# Substitutions in a minibinder against a polyketide cyclase

The target was a polyketide cyclase from Lactobacillaceae, or possibly one domain of it.

Target sequence: MTKDFFTNTIATHATVATIKQILSNPQQLLRWDPEVSTVNNDANGFWLQRSGSALNQREHIAIGSQANQIFYRSTGGRIAYDLIFTLVAEDGQTVIQESFYLVGENRLKLPLTLLAPIAKHAFNINLTNLAQLAETSSFSEGGV

Starting binder: DLIELLKRYAEQGRTDEFFKLAGEFSVMLIDKAEAGEEITEEEEKEFYIAYPIAKYLDENNEN

Computed backbone of the complex, before any changes:
């Protein structure tokens, strides 16, 4: 658990507060993860479903928060994982670090280490979308 | 041919297209195994050819 499966990093002009608001609002996921087709909130987080072909077709994300971090804990899919967003304000920007940790044992036929660069790239695309959404959300009202 | 398309995408710097196709192939293999279908020797070989390319692209995607 102490070694990440992968880490992605991006800098954005959006504030820590704006990014935390987006990450803490499950319905916003539909705006920055294009593979997600439904989001259904519950007491501890949300269920999501993906369109198309996906490793985790459905999963539950439990949301945790502390000062500069937002935690997504995934269960219910093929792969259980922790995704930790660390947000650091730095020189007029926010640096978002997205760290992915596998949870539990590998139940897939394929070695998970061989999937890391593929997963890392997919999560990096979504992270880029999150950063862009956060910047436009500072200047936009409503509208979907 | 899957491997030739993946190599072409990598050679052309079409990283997003490479990873999308590689990801779809990986999910297809996992779906197949879970359905009880046997992964062919060719499919397994194709996956292991794609992985080093994916690792190279990831390690050199700093721009």
């Amino acid at each position: 658990m102490t070694k990440d499966f992968f880490t992605n990093t991006i800098a954005t002009h959006a504030t820590v507060a704006t990014i935390k608001q987006i990450l803490s609002n499950p319905q916003q996921l539909l705006r920055w993860d294009p593979e997600v087709s439904t989001v259904n909130n519950d007491a501890n987080g949300f269920w999501l479903q993906r369109s198309g072909s996906a490793l985790n077709q459905r999963e539950h994300i439990a949301i945790g928060s502390q000062a500069n971090q937002i935690f997504y804990r995934s269960t219910g899919g093929r792969i259980a994982y922790d995704l930790i967003f660390t947000l650091v304000a730095e020189d007029g920007q926010t640096v978002i670090q997205e760290s992915f940790y596998l949870v539990g044992e590998n139940r897939l036929k394929l070695p998970l280490t061989l999937l890391a660069p593929i997963a890392k790239h997919a999560f990096n695309i979504n992270l880029t979308n999150l950063a862009q959404l956060a910047e436009t959300s500072s200047f936009s009202e409503g509208g979907v | 041919d899957l491997i030739e398309l993946l190599k072409r995408y990598a050679e052309q710097g079409r990283t997003d297209e490479f990873f999308k196709l590689a990801g779809e192939f990986s999910v297809m293999l996992i779906d197949k195994a879970e359905a009880g279908e046997e992964i062919t020797e060719e499919e397994e070989k194709e996956f292991y050819i794609a992985y080093p390319i994916a690792k190279y692209l990831d390690e050199n995607n700093e721009n």

All structures and changes in binding were computed, not measured.

## 1. A22W and V27K

In the starting binder, the initial reference, A22 touched target I118, and V27 touched target S53, A54 and L55. Together, A22W and V27K were predicted to disfavor complex formation strongly. Both kept those partners, and K27 hydrogen-bonded to target S53, but its positive charge lay near target R78, suggesting repulsion.

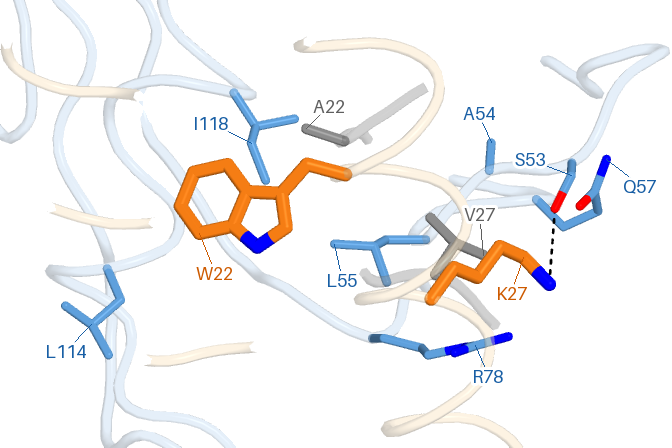
V27K and A22W near target S53, R78 and I118, with old side chains gray, new ones orange and target residues blue. These views use one predicted model apiece and draw its polar contacts as dashes; a bond that most other predictions lack is treated as absent in the text.

## 2. D1S and T15I

Binder D1 had no stable target contact, and T15 grazed target H121. D1S with T15I made essentially no difference to predicted binding. Neither gained a partner, consistent with peripheral positions.

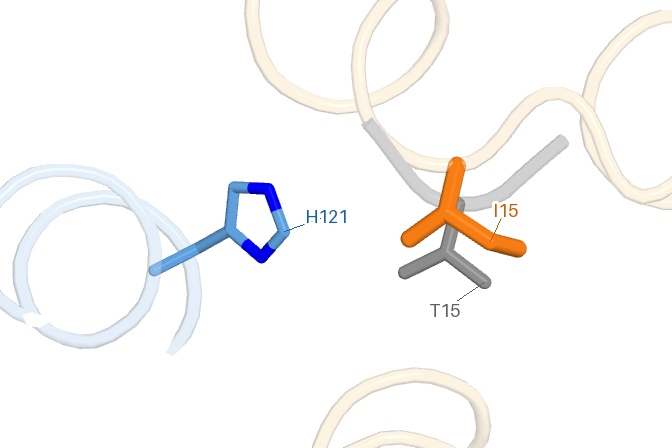
T15I beside target H121.

## 3. I30M and Y48I

Binder I30 lay against target L55, R78, L108 and L110, and Y48 against target L114. For I30M with Y48I, the computed result was a loss relative to the reference. M30 kept its partners, but I48 left the interface. Lost aromatic packing or methionine's flexibility may have been responsible.

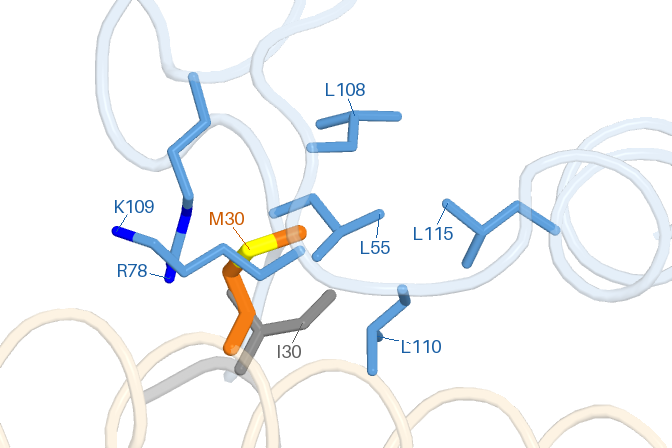
I30M among target L55, R78, L108 and L110.

## 4. G23K and K55W

Binder G23 and K55 only brushed target I118 and P117, respectively. G23K with K55W left modelled binding about the same. K23 formed a salt bridge with target E35, and W55 covered target A116, P117 and K120. The contacts did not explain why no benefit followed.

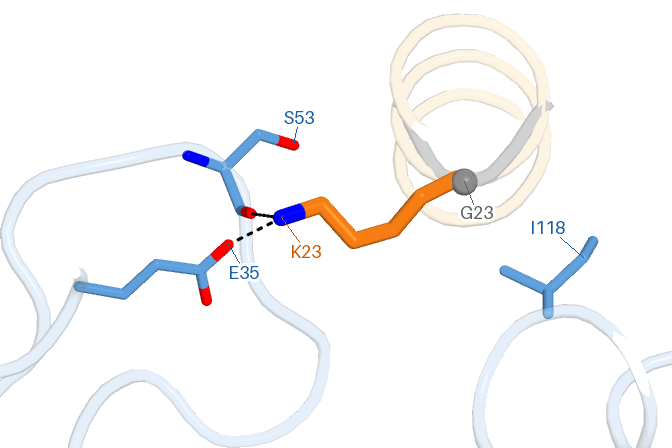
G23K with target E35, S53 and I118.

## 5. V27I and E34K

On binder helix 2, V27 met the target's S53–L55 loop, and E34 formed a salt bridge with target R78. With V27I and E34K, the binder's predicted hold tightened, and this design became the reference. I27 touched target A54, L55 and R78, while K34 hydrogen-bonded to the backbone of target R78 and leaned on target L108. These contacts may have outweighed the lost salt bridge, though neither substitution was tested alone.

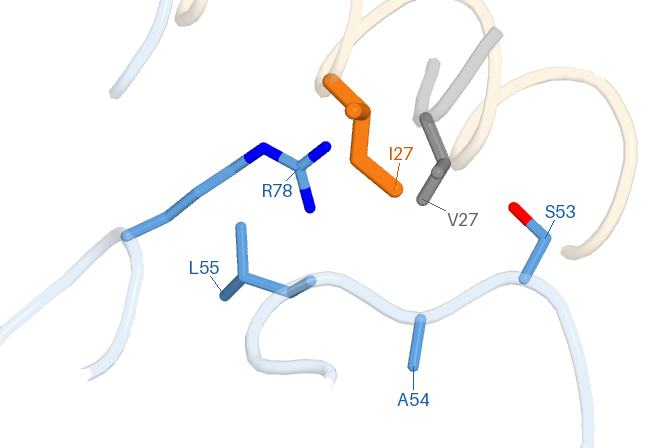
V27I near target S53, A54, L55 and R78.

## 6. K34D and F47Y

Binder K34 touched target R78 and L108, while F47, on helix 3, touched target L110, T113 and L114. K34D with F47Y was predicted to favor complex formation, and both were carried into the new reference. D34 restored the salt bridge to target R78. Y47 lay against target L110, P111 and L114 and hydrogen-bonded to the P111 backbone. Either polar interaction could have helped, as could both.

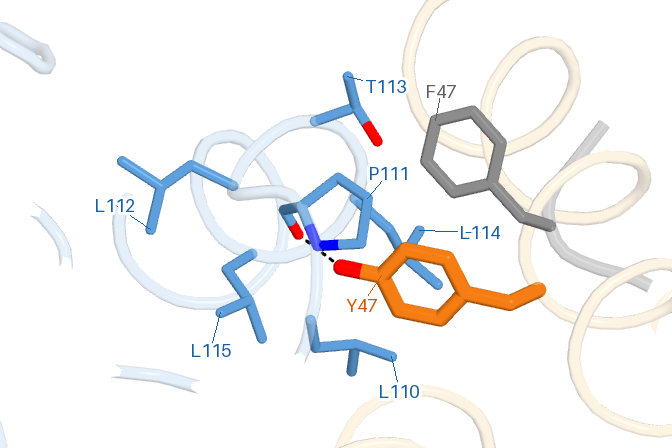
F47Y beside target L110, P111 and L114.

## 7. T15V and I49E

Binder T15 skimmed target H121, and I49 had no lasting target partner. T15V with I49E made no appreciable difference to computed binding. V15 still only skimmed that histidine and E49 remained unengaged, which probably explained the tolerance.

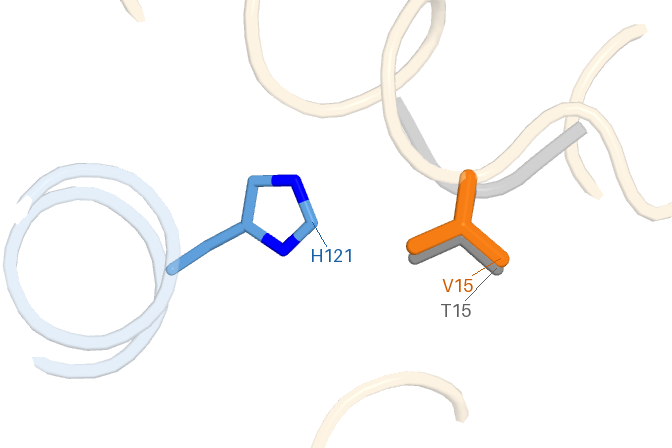
T15V beside target H121.

## 8. I30V and I39L

Binder I30 nestled among target L55, R78, L108, L110 and L115, while loop residue I39 grazed target K109 and L110. For I30V with I39L, the predicted result was a large loss relative to the reference. L39 stayed marginal, and V30 no longer reached target L110 or L115, suggesting that the shorter side chain underfilled this hydrophobic site.

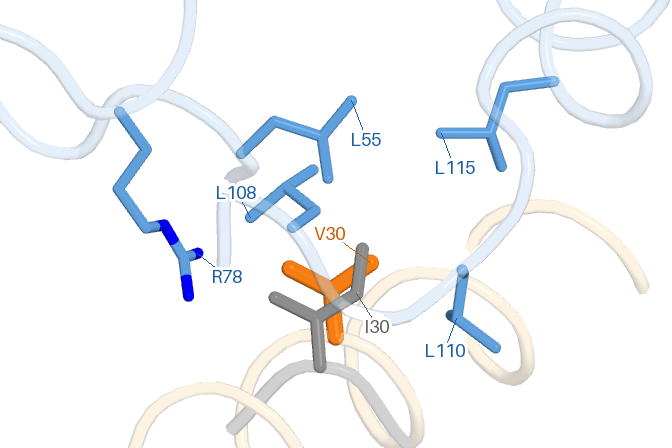
I30V among target L55, R78, L108, L110 and L115.

## 9. S26D and Y48D

Binder S26 lightly touched target L110, L114, L115 and I118, whereas Y48 had no stable contact in this reference. S26D with Y48D made modelled binding weaker. D48 stayed off the target, but D26 pressed against target L114 and I118, and binder Y47 lost packing against target L110 and P111. Placing a carboxylate among nonpolar side chains was probably costly.

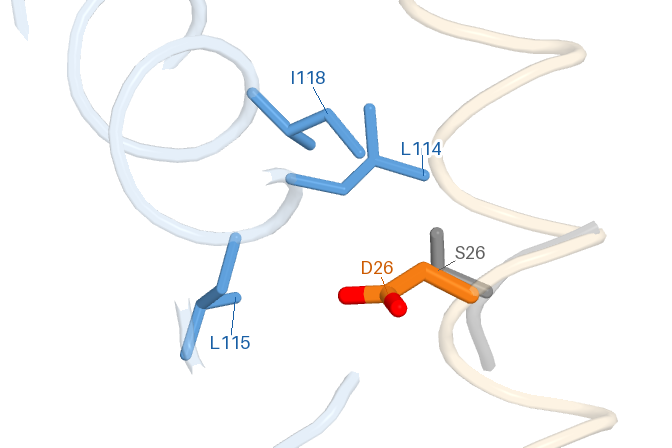
S26D near target L114, L115 and I118.

## 10. I27V and L29I

Binder I27 contacted target S53 and A54, and L29 contacted target L110. With I27V and L29I, the predicted hold loosened sharply. V27 kept its partners and added target L55, but I29 scarcely reached target L110, and binder A33 lost target K109. Poorer packing along the target's K109–L110 stretch may have contributed.

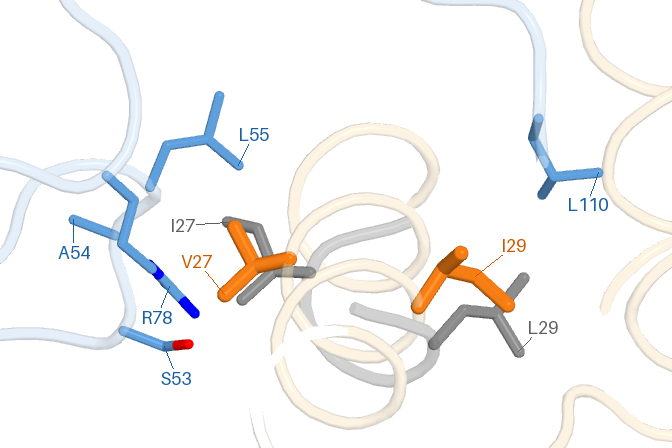
I27V and L29I with target S53, A54, L55 and L110.

## 11. I30F and D34E

Binder I30 occupied the target's leucine cluster, and D34 paired with target R78. I30F with D34E was predicted to disfavor complex formation. E34 kept the salt bridge, while F30 gained target I79 but lost target L110. Binder L29 and A33 also lost their contacts, suggesting that the bulky ring disturbed neighboring packing.

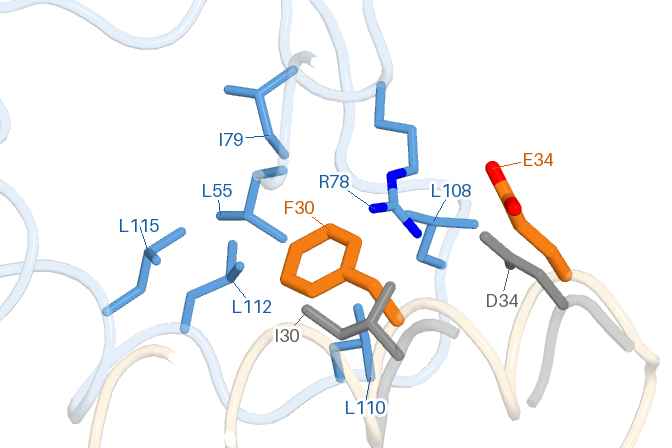
I30F and D34E near target R78, I79 and L110.

## 12. D34A and I39M

Binder D34 paired with target R78, and I39 brushed target K109 and L110. D34A with I39M impaired computed binding. M39 settled against target L110, but A34 only grazed target L108. Unlike K34 earlier, alanine offered no hydrogen bond in place of the salt bridge, a plausible reason for the loss.

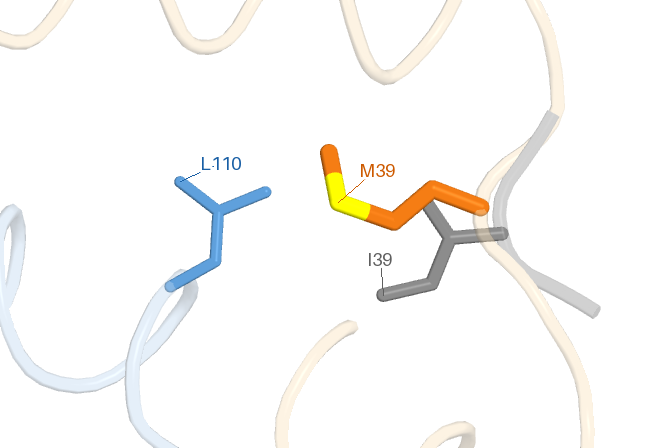
I39M beside target L110, with the old binder laid onto the new pose.

## 13. L29I and Y51K

Binder L29 rested on target L110, and Y51 on target T113 and L114. For L29I with Y51K, the modelled result was a large loss against the reference. I29 kept its partner this time, while K51 retained only target L114. Removing the ring may have hurt, but both designs containing L29I fared very poorly, so altered branching there was also suspect.

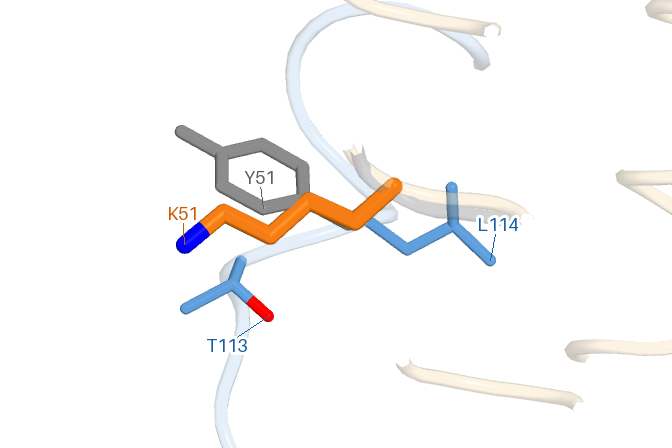
Y51K beside target T113 and L114.

## 14. S26N and Y47F

Binder S26 skirted the hydrophobic patch around target L115, and Y47 hydrogen-bonded to the backbone of target P111. S26N with Y47F made predicted binding much weaker. Both new residues touched target L115, but F47, lacking the hydroxyl, lost the hydrogen bond. That loss, a larger polar group at position 26, or both could have been responsible.

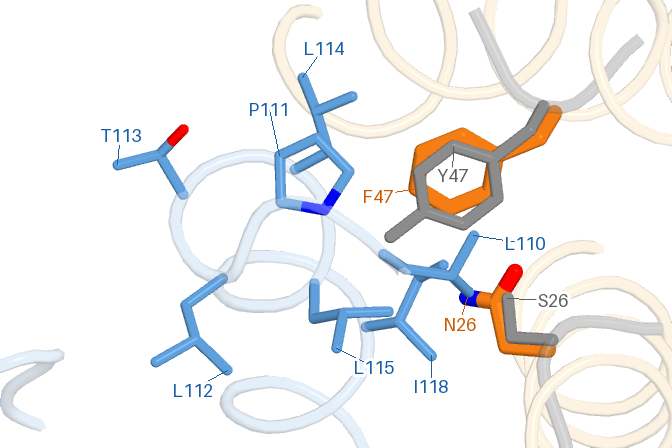
Y47F and S26N near target P111, L114 and L115.

## 15. D16L and Y51H

Binder D16 hydrogen-bonded to target H121, and Y51 lay over target T113 and L114. With D16L and Y51H, the computed hold loosened greatly. H51 kept both partners and added a hydrogen bond to the backbone of target T113, whereas L16 merely brushed target H121 and I125. Losing the D16 hydrogen bond was a plausible cause, although the smaller ring could also have mattered.

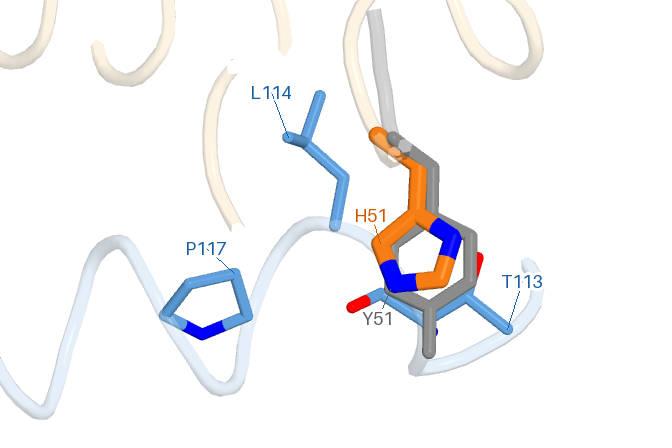
Y51H near target T113, L114 and P117.

## 16. I30Y and A50Y

Binder I30 filled the target's leucine cluster, and A50 touched target L114. I30Y with A50Y was expected to disfavor complex formation. Y50 kept its partner, while Y30 gained target I79 but lost target L110 and L115. Tyrosine probably matched this site's shape less well than isoleucine did.

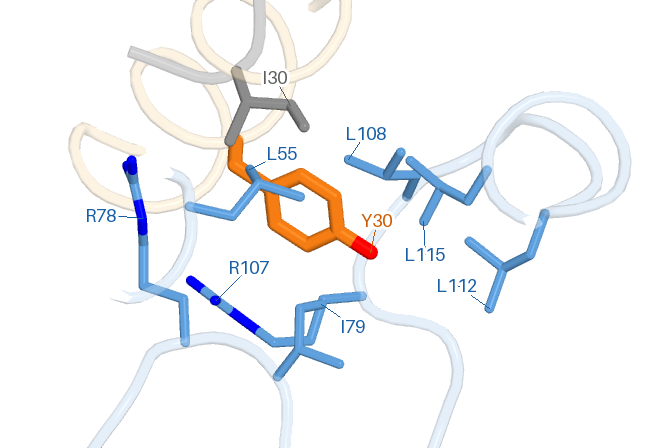
I30Y among target L55, R78, I79, L108 and L115.

## 17. F19Y and A50Q

Binder F19 lay against target P117, I118 and H121, and A50 against target L114. F19Y with A50Q impaired predicted binding. Y19 kept its partners, but Q50 lost target L114, and binder Y47 and Y51 shifted their contacts. The longer, polar glutamine may have unsettled the packing of helix 3.

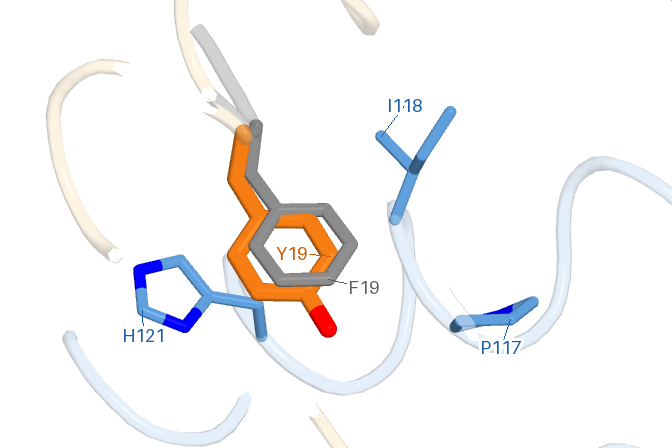
F19Y beside target P117, I118 and H121.

## Final design and interface preferences

Design 6 was the best overall. It differed from the start by V27I, E34D and F47Y and was predicted to bind far better.

Final binder: DLIELLKRYAEQGRTDEFFKLAGEFSIMLIDKADAGEEITEEEEKEYYIAYPIAKYLDENNEN

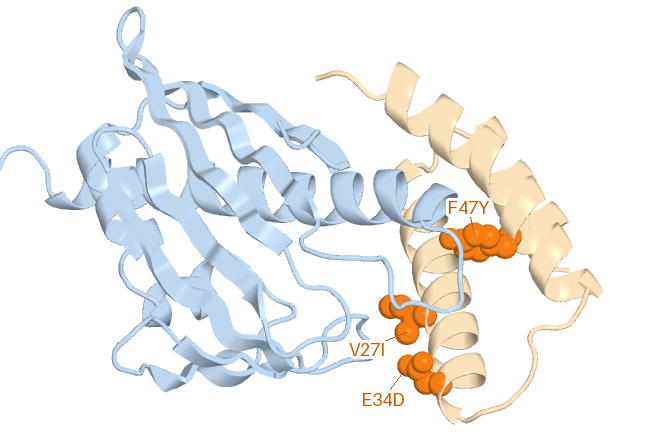
The final complex, with the target pale blue, the binder pale orange and the side chains changed by V27I, E34D and F47Y as orange spheres.

Because substitutions came in pairs, preferences at single positions remained inferences. The predictions favored closely fitted hydrophobic side chains on binder helix 2: I27 against target S53 and A54, L29 against target L110, I30 in the leucine cluster, and F19 against target P117, I118 and H121. On helix 3, they favored a small A50 and aromatic Y47 and Y51 around target L114. The favored polar links were hydrogen bonds from Y47 to the target P111 backbone and from D16 to target H121, plus a salt bridge from D34 to target R78. Binder D31 and D58, never varied, paired with target R78 and K120, respectively.

The predictions argued against positive charge at binder position 27, larger polar groups at 26 or 50, and isoleucine at 29. They also disfavored smaller, more flexible or aromatic residues at 30, and designs that replaced D16, Y47 or Y51.